# Fitting a nanobody to an acidic face of glycine cleavage H protein

A surface that mixes carboxylates with nonpolar side chains poses a chemical problem: a partner must cover the nonpolar groups without stripping water from charges it cannot compensate. The bacterial glycine cleavage system H protein presented such a surface, formed by β-strands and an adjoining helix, to a 122-residue nanobody. All structures and effects described here were computed by modelling the interface, not measured.

Target sequence: MTTYYSEDHEWITVEGDTATLGITKHAADQLGEVVFIEQQDSGEEFEKGGEIGVIESVKAASEIYAPLDGEITEVNEDLADNPSALNEDPEGAAWIYKIKLSDSSQLEDLMDLDGYKALIG

Starting nanobody: EVQLVESGGGVVQPGRSLRLSCAASGFTFSLSFMHWVRQAPGKGLEWIGNIWSRDITDYNPSLKSLVTISRDDSTNTLYLQMNSLRAEDTAIYYCARARTILGTGSYYLDYWGKGTLVTVSS

Backbone model:
């Protein structure tokens, strides 16, 4: 089980050809109080860089972009009723999707934790 | 391939209304943040407004009583309704897609249509 990070402030924890995806604590802190999240349904396919969701805070709205190609296999449905969970535990309980990876070689474009820490300073 | 195609421009008389359309393809339109921008002859770009998911809109304060932005996610179409048109509304009208930077509230417009010309003339 290995966790990768994107320049768009997502974390991806990979086990085999499946992964769990969410936003980093850094992203959640920058957003401020989250009031709404829009999620796609299970079965939706996506390509790296494509839109896979929207997070709305009291300050701004931001799209969530796919860090790699894949397919949504599970959606964290608790977030619709409790979007502030993204502020409380963004890298744990507030995971956004479980996904199936289409091309695991795309993980080579992502960062480990040390690389991500260097990105955010 | 991201494509944005504006339509509905043409010559209209002052005081009339006009609705522009922007047909979108090659991306997940329903999750995207869309903007309208115009450029009058000899002037710079003027931001008109935007619309994000769930039809939330924001407008240039100088234009907000004259324009309405809407979207139809079932047809991947963005609209700009303009009312009480004047000669000063003569411009090329562009639709553009925003790419947001997660966690910062910042954005930039990464894809633009070719524009549609509106001429307000008696």
């Amino acid at each position: 089980m290995t966790t990768y990070y994107s320049e768009d402030h997502e974390w991806i924890t990979v086990e085999g050809d499946t992964a769990t995806l969410g936003i980093t604590k850094h992203a959640a802190d920058q957003l401020g109080e989250v009031v709404f999240i829009e999620q796609q349904d299970s079965g939706e396919e996506f390509e790296k860089g494509g839109e896979i969701g929207v997070i709305e805070s009291v300050k701004a709205a931001s799209e969530i972009y796919a860090p790699l190609d894949g397919e949504i296999t599970e959606v964290n449905e608790d977030l619709a009723d409790n979007p502030s969970a993204l502020n409380e535990d963004p890298e744990g309980a507030a995971w956004i999707y479980k996904i199936k990876l289409s091309d695991s070689s795309q993980l080579e474009d992502l960062m480990d934790l040390d690389g991500y820490k260097a990105l955010i300073g | 391939e991201v494509q944005l195609v504006e339509s509905g421009g043409g010559v209209v008389q002052p005081g009339r209304s006009l609705r522009l359309s922007c047909a979108a393809s090659g991306f997940t339109f329903s999750l995207s943040f869309m903007h309208w921008v115009r450029q009058a002859p000899g002037k710079g770009l003027e931001w008109i407004g935007n619309i994000w998911s769930r039809d939330i809109t924001d407008y240039n304060p100088s234009l907000k009583s004259l324009v309405t932005i809407s979207r139809d996610d079932s047809t991947n179409t963005l609209y700009l309704q303009m009312n009480s048109l004047r000669a000063e509304d003569t411009a090329i009208y562009y639709c553009a897609r925003a790419r947001t930077i997660l966690g910062t509230g910042s954005y930039y417009l990464d894809y633009w249509g070719k524009g549609t010309l509106v001429t307000v003339s008696s």

Residues are numbered sequentially along each chain, not by an antibody convention. Each variant was made from the best design so far, called the current lead, and compared with it.

## CDR3 and CDR1 across the site

The change L102I altered a CDR3 leucine that rested against Ala27 and Leu31 of the target's helix. With the starting design as the baseline, it raised predicted affinity and was carried forward. Ile102 kept both contacts and added target His9 and Ser62, although binder Phe33 lost touch with target Ser62, and binder Trp52 with target Glu56. Since leucine and isoleucine are isomers, the gain probably came from shape, with a branch nearer the backbone better suiting the space between helix and strands.

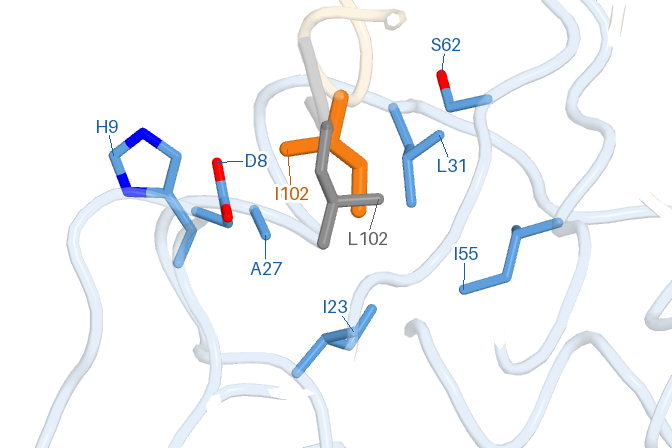
L102I is shown among target His9, Ala27, Leu31 and Ser62, with the old side chain gray, the new one orange and target residues blue. In every panel, a dashed line is a polar contact in that particular model; only those that persist from model to model count as bonds in the text.

R99V replaced a CDR3 arginine that formed a salt bridge with target Asp8, hydrogen-bonded to the backbone of Gly49 and lay against Tyr65. The change was predicted to make the nanobody a far looser binder than the current lead. The variant could not be placed reliably on the target, so its contacts were unknown, but valine offered neither the charge nor the reach to pair with Asp8.

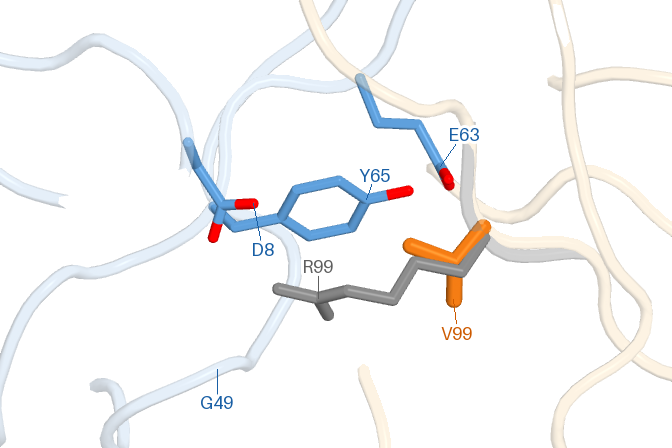
R99V is laid onto the earlier design's pose beside target Asp8, Gly49, Glu63 and Tyr65.

In CDR1, F33Y added a hydroxyl to a ring that sat against target Val54, Ala61 and Glu63. This variant was predicted to lose affinity. Tyr33 made a hydrogen bond from its backbone to Glu63, but the ring's packing was gone, perhaps because the hydroxyl was hard to accommodate on this largely nonpolar patch.

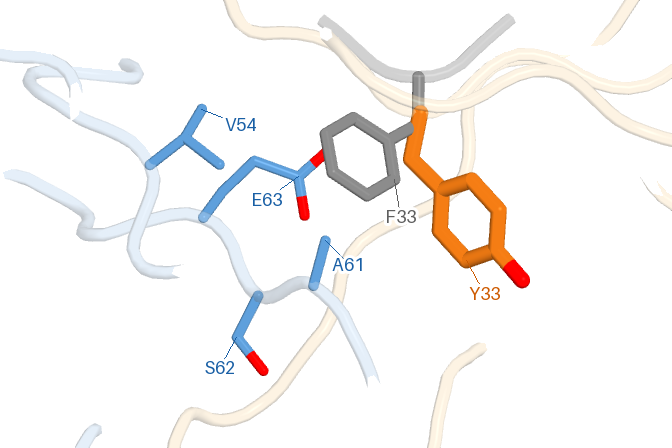
F33Y is shown with target Val54, Ala61, Ser62 and Glu63.

Back in CDR3, G103V put a side chain on a glycine whose backbone hydrogen-bonded to target Ser62. What this did was raise the computed affinity, and the variant became the current lead. Val103 gave up that bond and settled against target His9, Ala27 and Gln30. Binder Phe33 and Trp52 regained their lost contacts, while binder Thr100 rearranged its hydrogen bonds. Covering more of the helix probably outweighed the polar interactions surrendered.

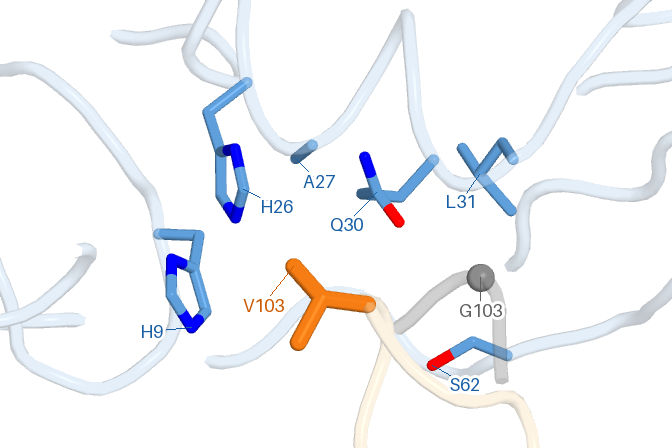
G103V is shown near target His9, Ala27, Gln30 and Ser62.

## The CDR2 loop

D55S removed a negative charge from a binder residue that had no persistent contact with the target. The expected effect was that binding became neither stronger nor weaker, and Asp55 was retained. Ser55 found no regular partner either, which suggested that the position lay outside the working interface.

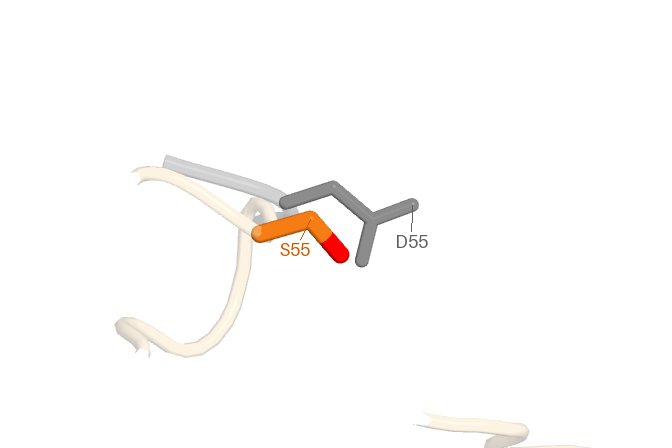
D55S is shown with no target residue close enough to be drawn.

## CDR3 between helix and strand

I102F introduced an aromatic ring where the binder's isoleucine touched target His9, Ala27, Leu31 and Ser62. Against the current lead, it sharply lowered predicted affinity. Phe102 kept only His9, and the hydrogen bonds of binder Thr100 shifted. The ring was probably too bulky to sit in the same recess.

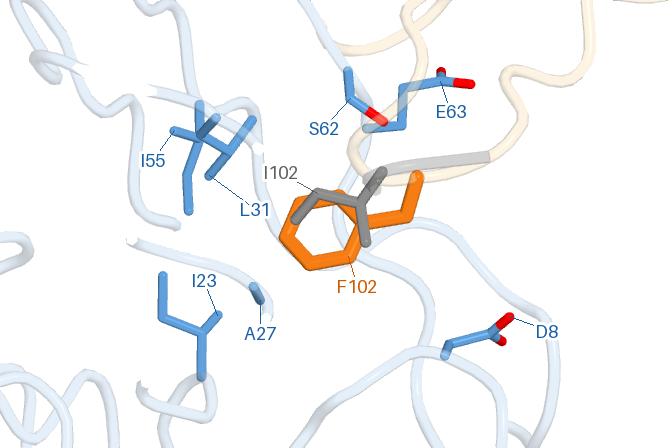
I102F is shown among target Ile23, Ala27, Leu31 and Ser62.

I102T kept the β-branch of that isoleucine but offered the same target residues a smaller, polar side chain. As modelled, it made the nanobody a much looser binder. Thr102 touched target Leu31 and Ser62 and hydrogen-bonded to the latter, but lost His9 and Ala27. The new bond apparently could not repay the lost packing and the cost of desolvating a hydroxyl.

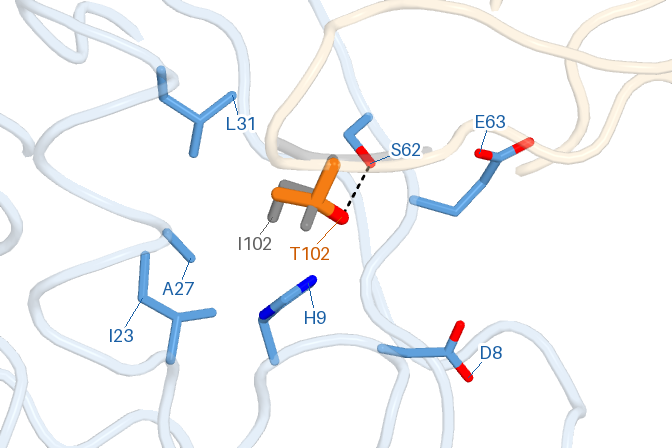
I102T is shown with target His9, Ala27, Leu31 and Ser62.

T100S removed a methyl group from binder Thr100, which lay against target Ser62 and hydrogen-bonded through its backbone to Glu63 and Tyr65, and through its side chain to Glu63. The variant was expected to lose affinity. Ser100 preserved all these interactions, and binder Ser32 gained a hydrogen bond to target Glu51, so the contacts did not explain the loss. Threonine's branch may have helped hold the loop in shape.

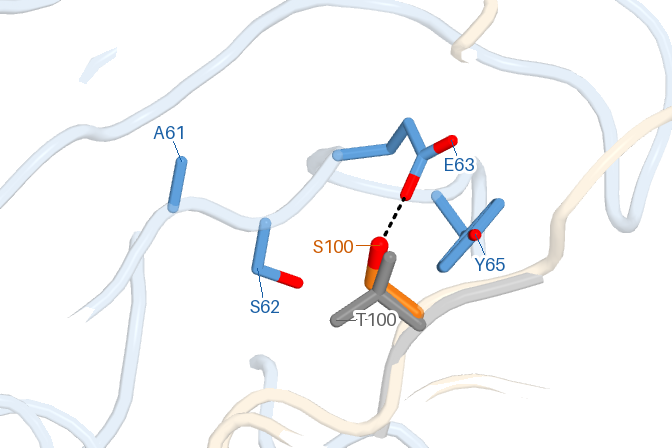
T100S is shown beside target Ala61, Ser62, Glu63 and Tyr65.

## The Phe36 flank and the helix recess

In CDR2, R54V replaced an arginine that leaned on target Phe36 and, in the current lead, formed a salt bridge with Glu56. The predicted effect was weaker binding. The binder's new valine lost both partners and only grazed target Glu38, while binder Phe33 slipped away from target Ser62. Arginine had probably served two purposes, supplying a long surface for the ring and a charge for the carboxylate.

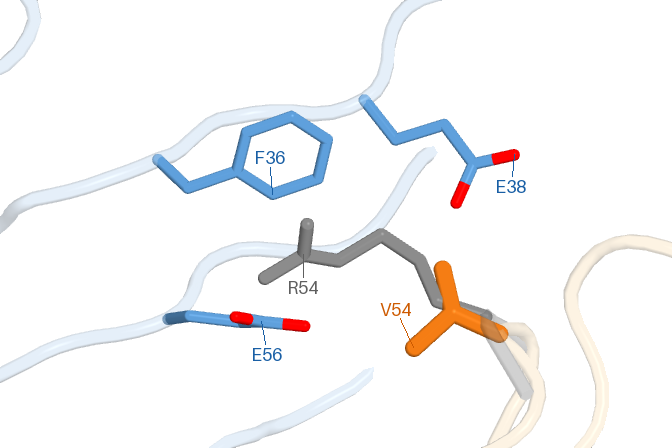
R54V is shown with target Phe36, Glu38 and Glu56.

I102V trimmed one carbon from the CDR3 isoleucine lodged among target His9, Ala27, Leu31 and Ser62. Relative to the current lead, it greatly lowered modelled affinity. Val102 no longer reached target Ala27, and neither did binder Val103, although the bond from binder Ser32 to target Glu51 appeared again. Taken with leucine, phenylalanine and threonine, valine suggested that this recess selected closely for both size and branching.

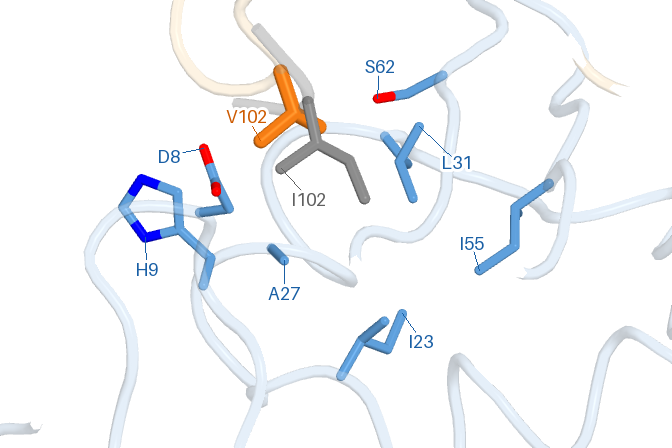
I102V is shown among target His9, Ala27, Leu31 and Ser62.

## The carboxylates facing the base of CDR3

R97H exchanged the binder arginine that formed a salt bridge with target Glu51. The change was expected to produce a far looser binder than the current lead. No dependable arrangement of the complex emerged. Histidine, shorter and mostly uncharged at neutral pH, presumably could not maintain the ion pair.

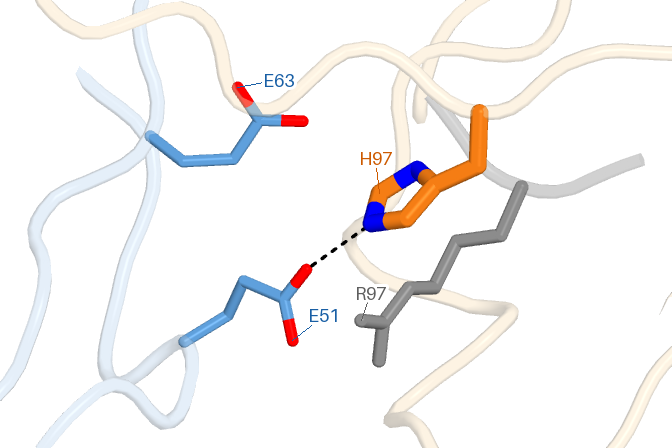
R97H is shown with target Glu51 and Glu63.

R99K placed a different cation where the binder's arginine engaged target Asp8, Gly49 and Tyr65. The variant was predicted to keep about the affinity of the current lead, and Arg99 stayed. Lys99 retained the salt bridge to Asp8 and the contact with Tyr65, but not the hydrogen bond to Gly49. Set beside R99V, this implied that length and positive charge mattered, whereas that hydrogen bond was dispensable.

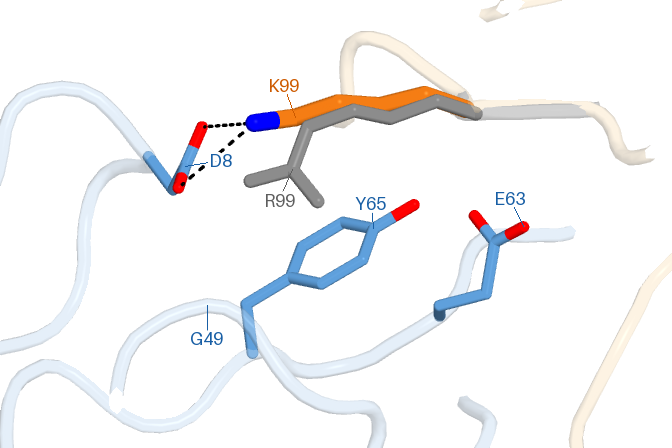
R99K is shown beside target Asp8, Gly49, Glu63 and Tyr65.

## The helix surface and the strands around Ala61

V103A shortened the binder valine that covered target His9, Ala27 and Gln30. What this did was lower the computed affinity steeply. Ala103 still met His9 and Gln30 but fell short of Ala27, while binder Ser32 bonded to target Glu51. As at position 102, a large setback accompanied the loss of Ala27, suggesting that burial of this small helix residue was important.

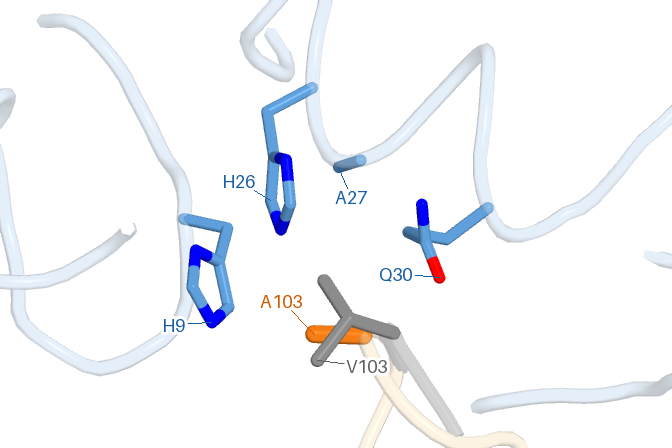
V103A is shown with target His9, His26, Ala27 and Gln30.

F33I substituted a branched aliphatic group for the CDR1 ring that spanned target Val54, Ala61, Ser62 and Glu63. Binding was predicted to become much weaker. Ile33 touched only Glu63, and binder Ser32 once more bonded to target Glu51. Together with F33Y, the result suggested that this patch called for a side chain both broad and nonpolar.

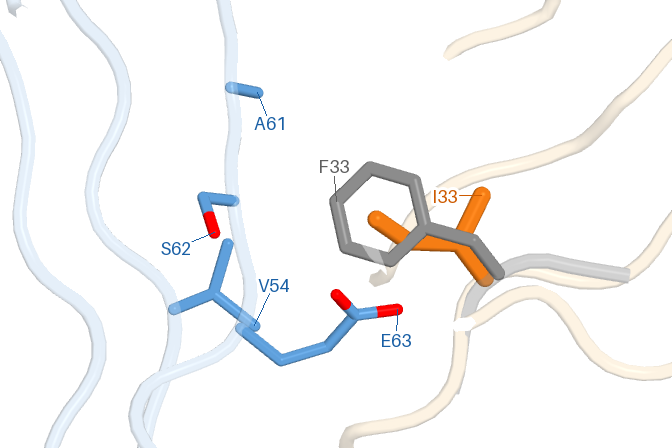
F33I is shown against target Val54, Ala61, Ser62 and Glu63.

In CDR2, W52R replaced a tryptophan that rested on target Glu56 and Ala61. With the current lead as the baseline, it raised predicted affinity and was kept. Arg52 touched only Ala61 and formed no persistent salt bridge, so the contacts did not account for the gain. A general attraction between the added positive charge and the acidic surface was one possible cause.

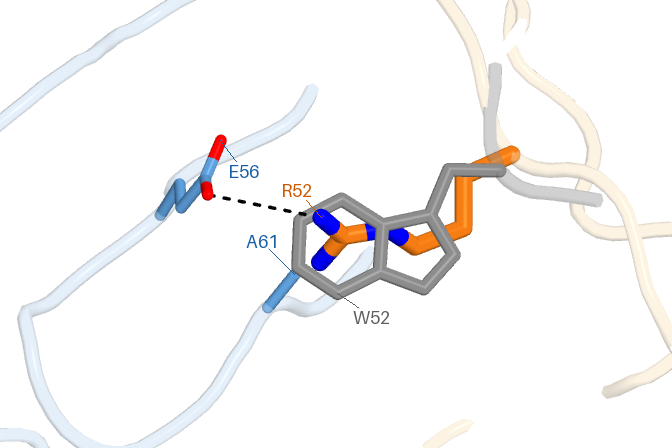
W52R is shown beside target Glu56 and Ala61.

## The interface as a whole

The best design was W52R/L102I/G103V, which had a confidently modelled interface and was predicted to bind far better than the starting nanobody.

Its sequence: EVQLVESGGGVVQPGRSLRLSCAASGFTFSLSFMHWVRQAPGKGLEWIGNIRSRDITDYNPSLKSLVTISRDDSTNTLYLQMNSLRAEDTAIYYCARARTIIVTGSYYLDYWGKGTLVTVSS

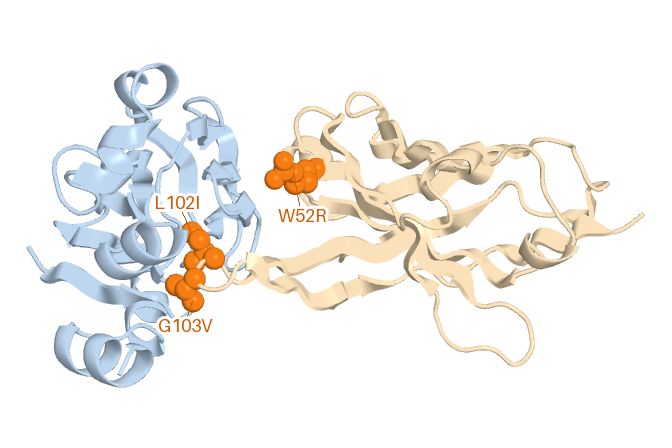
The whole final complex is shown with the target pale blue, the binder pale orange and the side chains of W52R/L102I/G103V as orange spheres.

The predictions favored closely fitted nonpolar side chains flanked by long cations. On the binder, Ile102 and Val103 covered the target's helix around Ala27, Phe33 lay across the strands, and Thr100 hydrogen-bonded to target Glu63 and Tyr65. Binder Leu31, which packed broadly on the strands, and Ser53, which bonded to target Glu38, also belonged to the interface but were never varied. Binder arginines 54, 97 and 99 paired with target Glu56, Glu51 and Asp8, respectively. Lysine served about as well at 99, arginine was preferred to tryptophan at 52, and position 55 accepted aspartate or serine.

The predictions disfavored short, neutral replacements for the salt-bridging arginines, smaller side chains at binder positions 100, 102 and 103, a ring at 102, and either tyrosine or isoleucine at 33. They also argued against trading fit for a hydrogen bond, since neither the bond from Thr102 nor the recurring one from binder Ser32 rescued a variant that had lost nonpolar packing.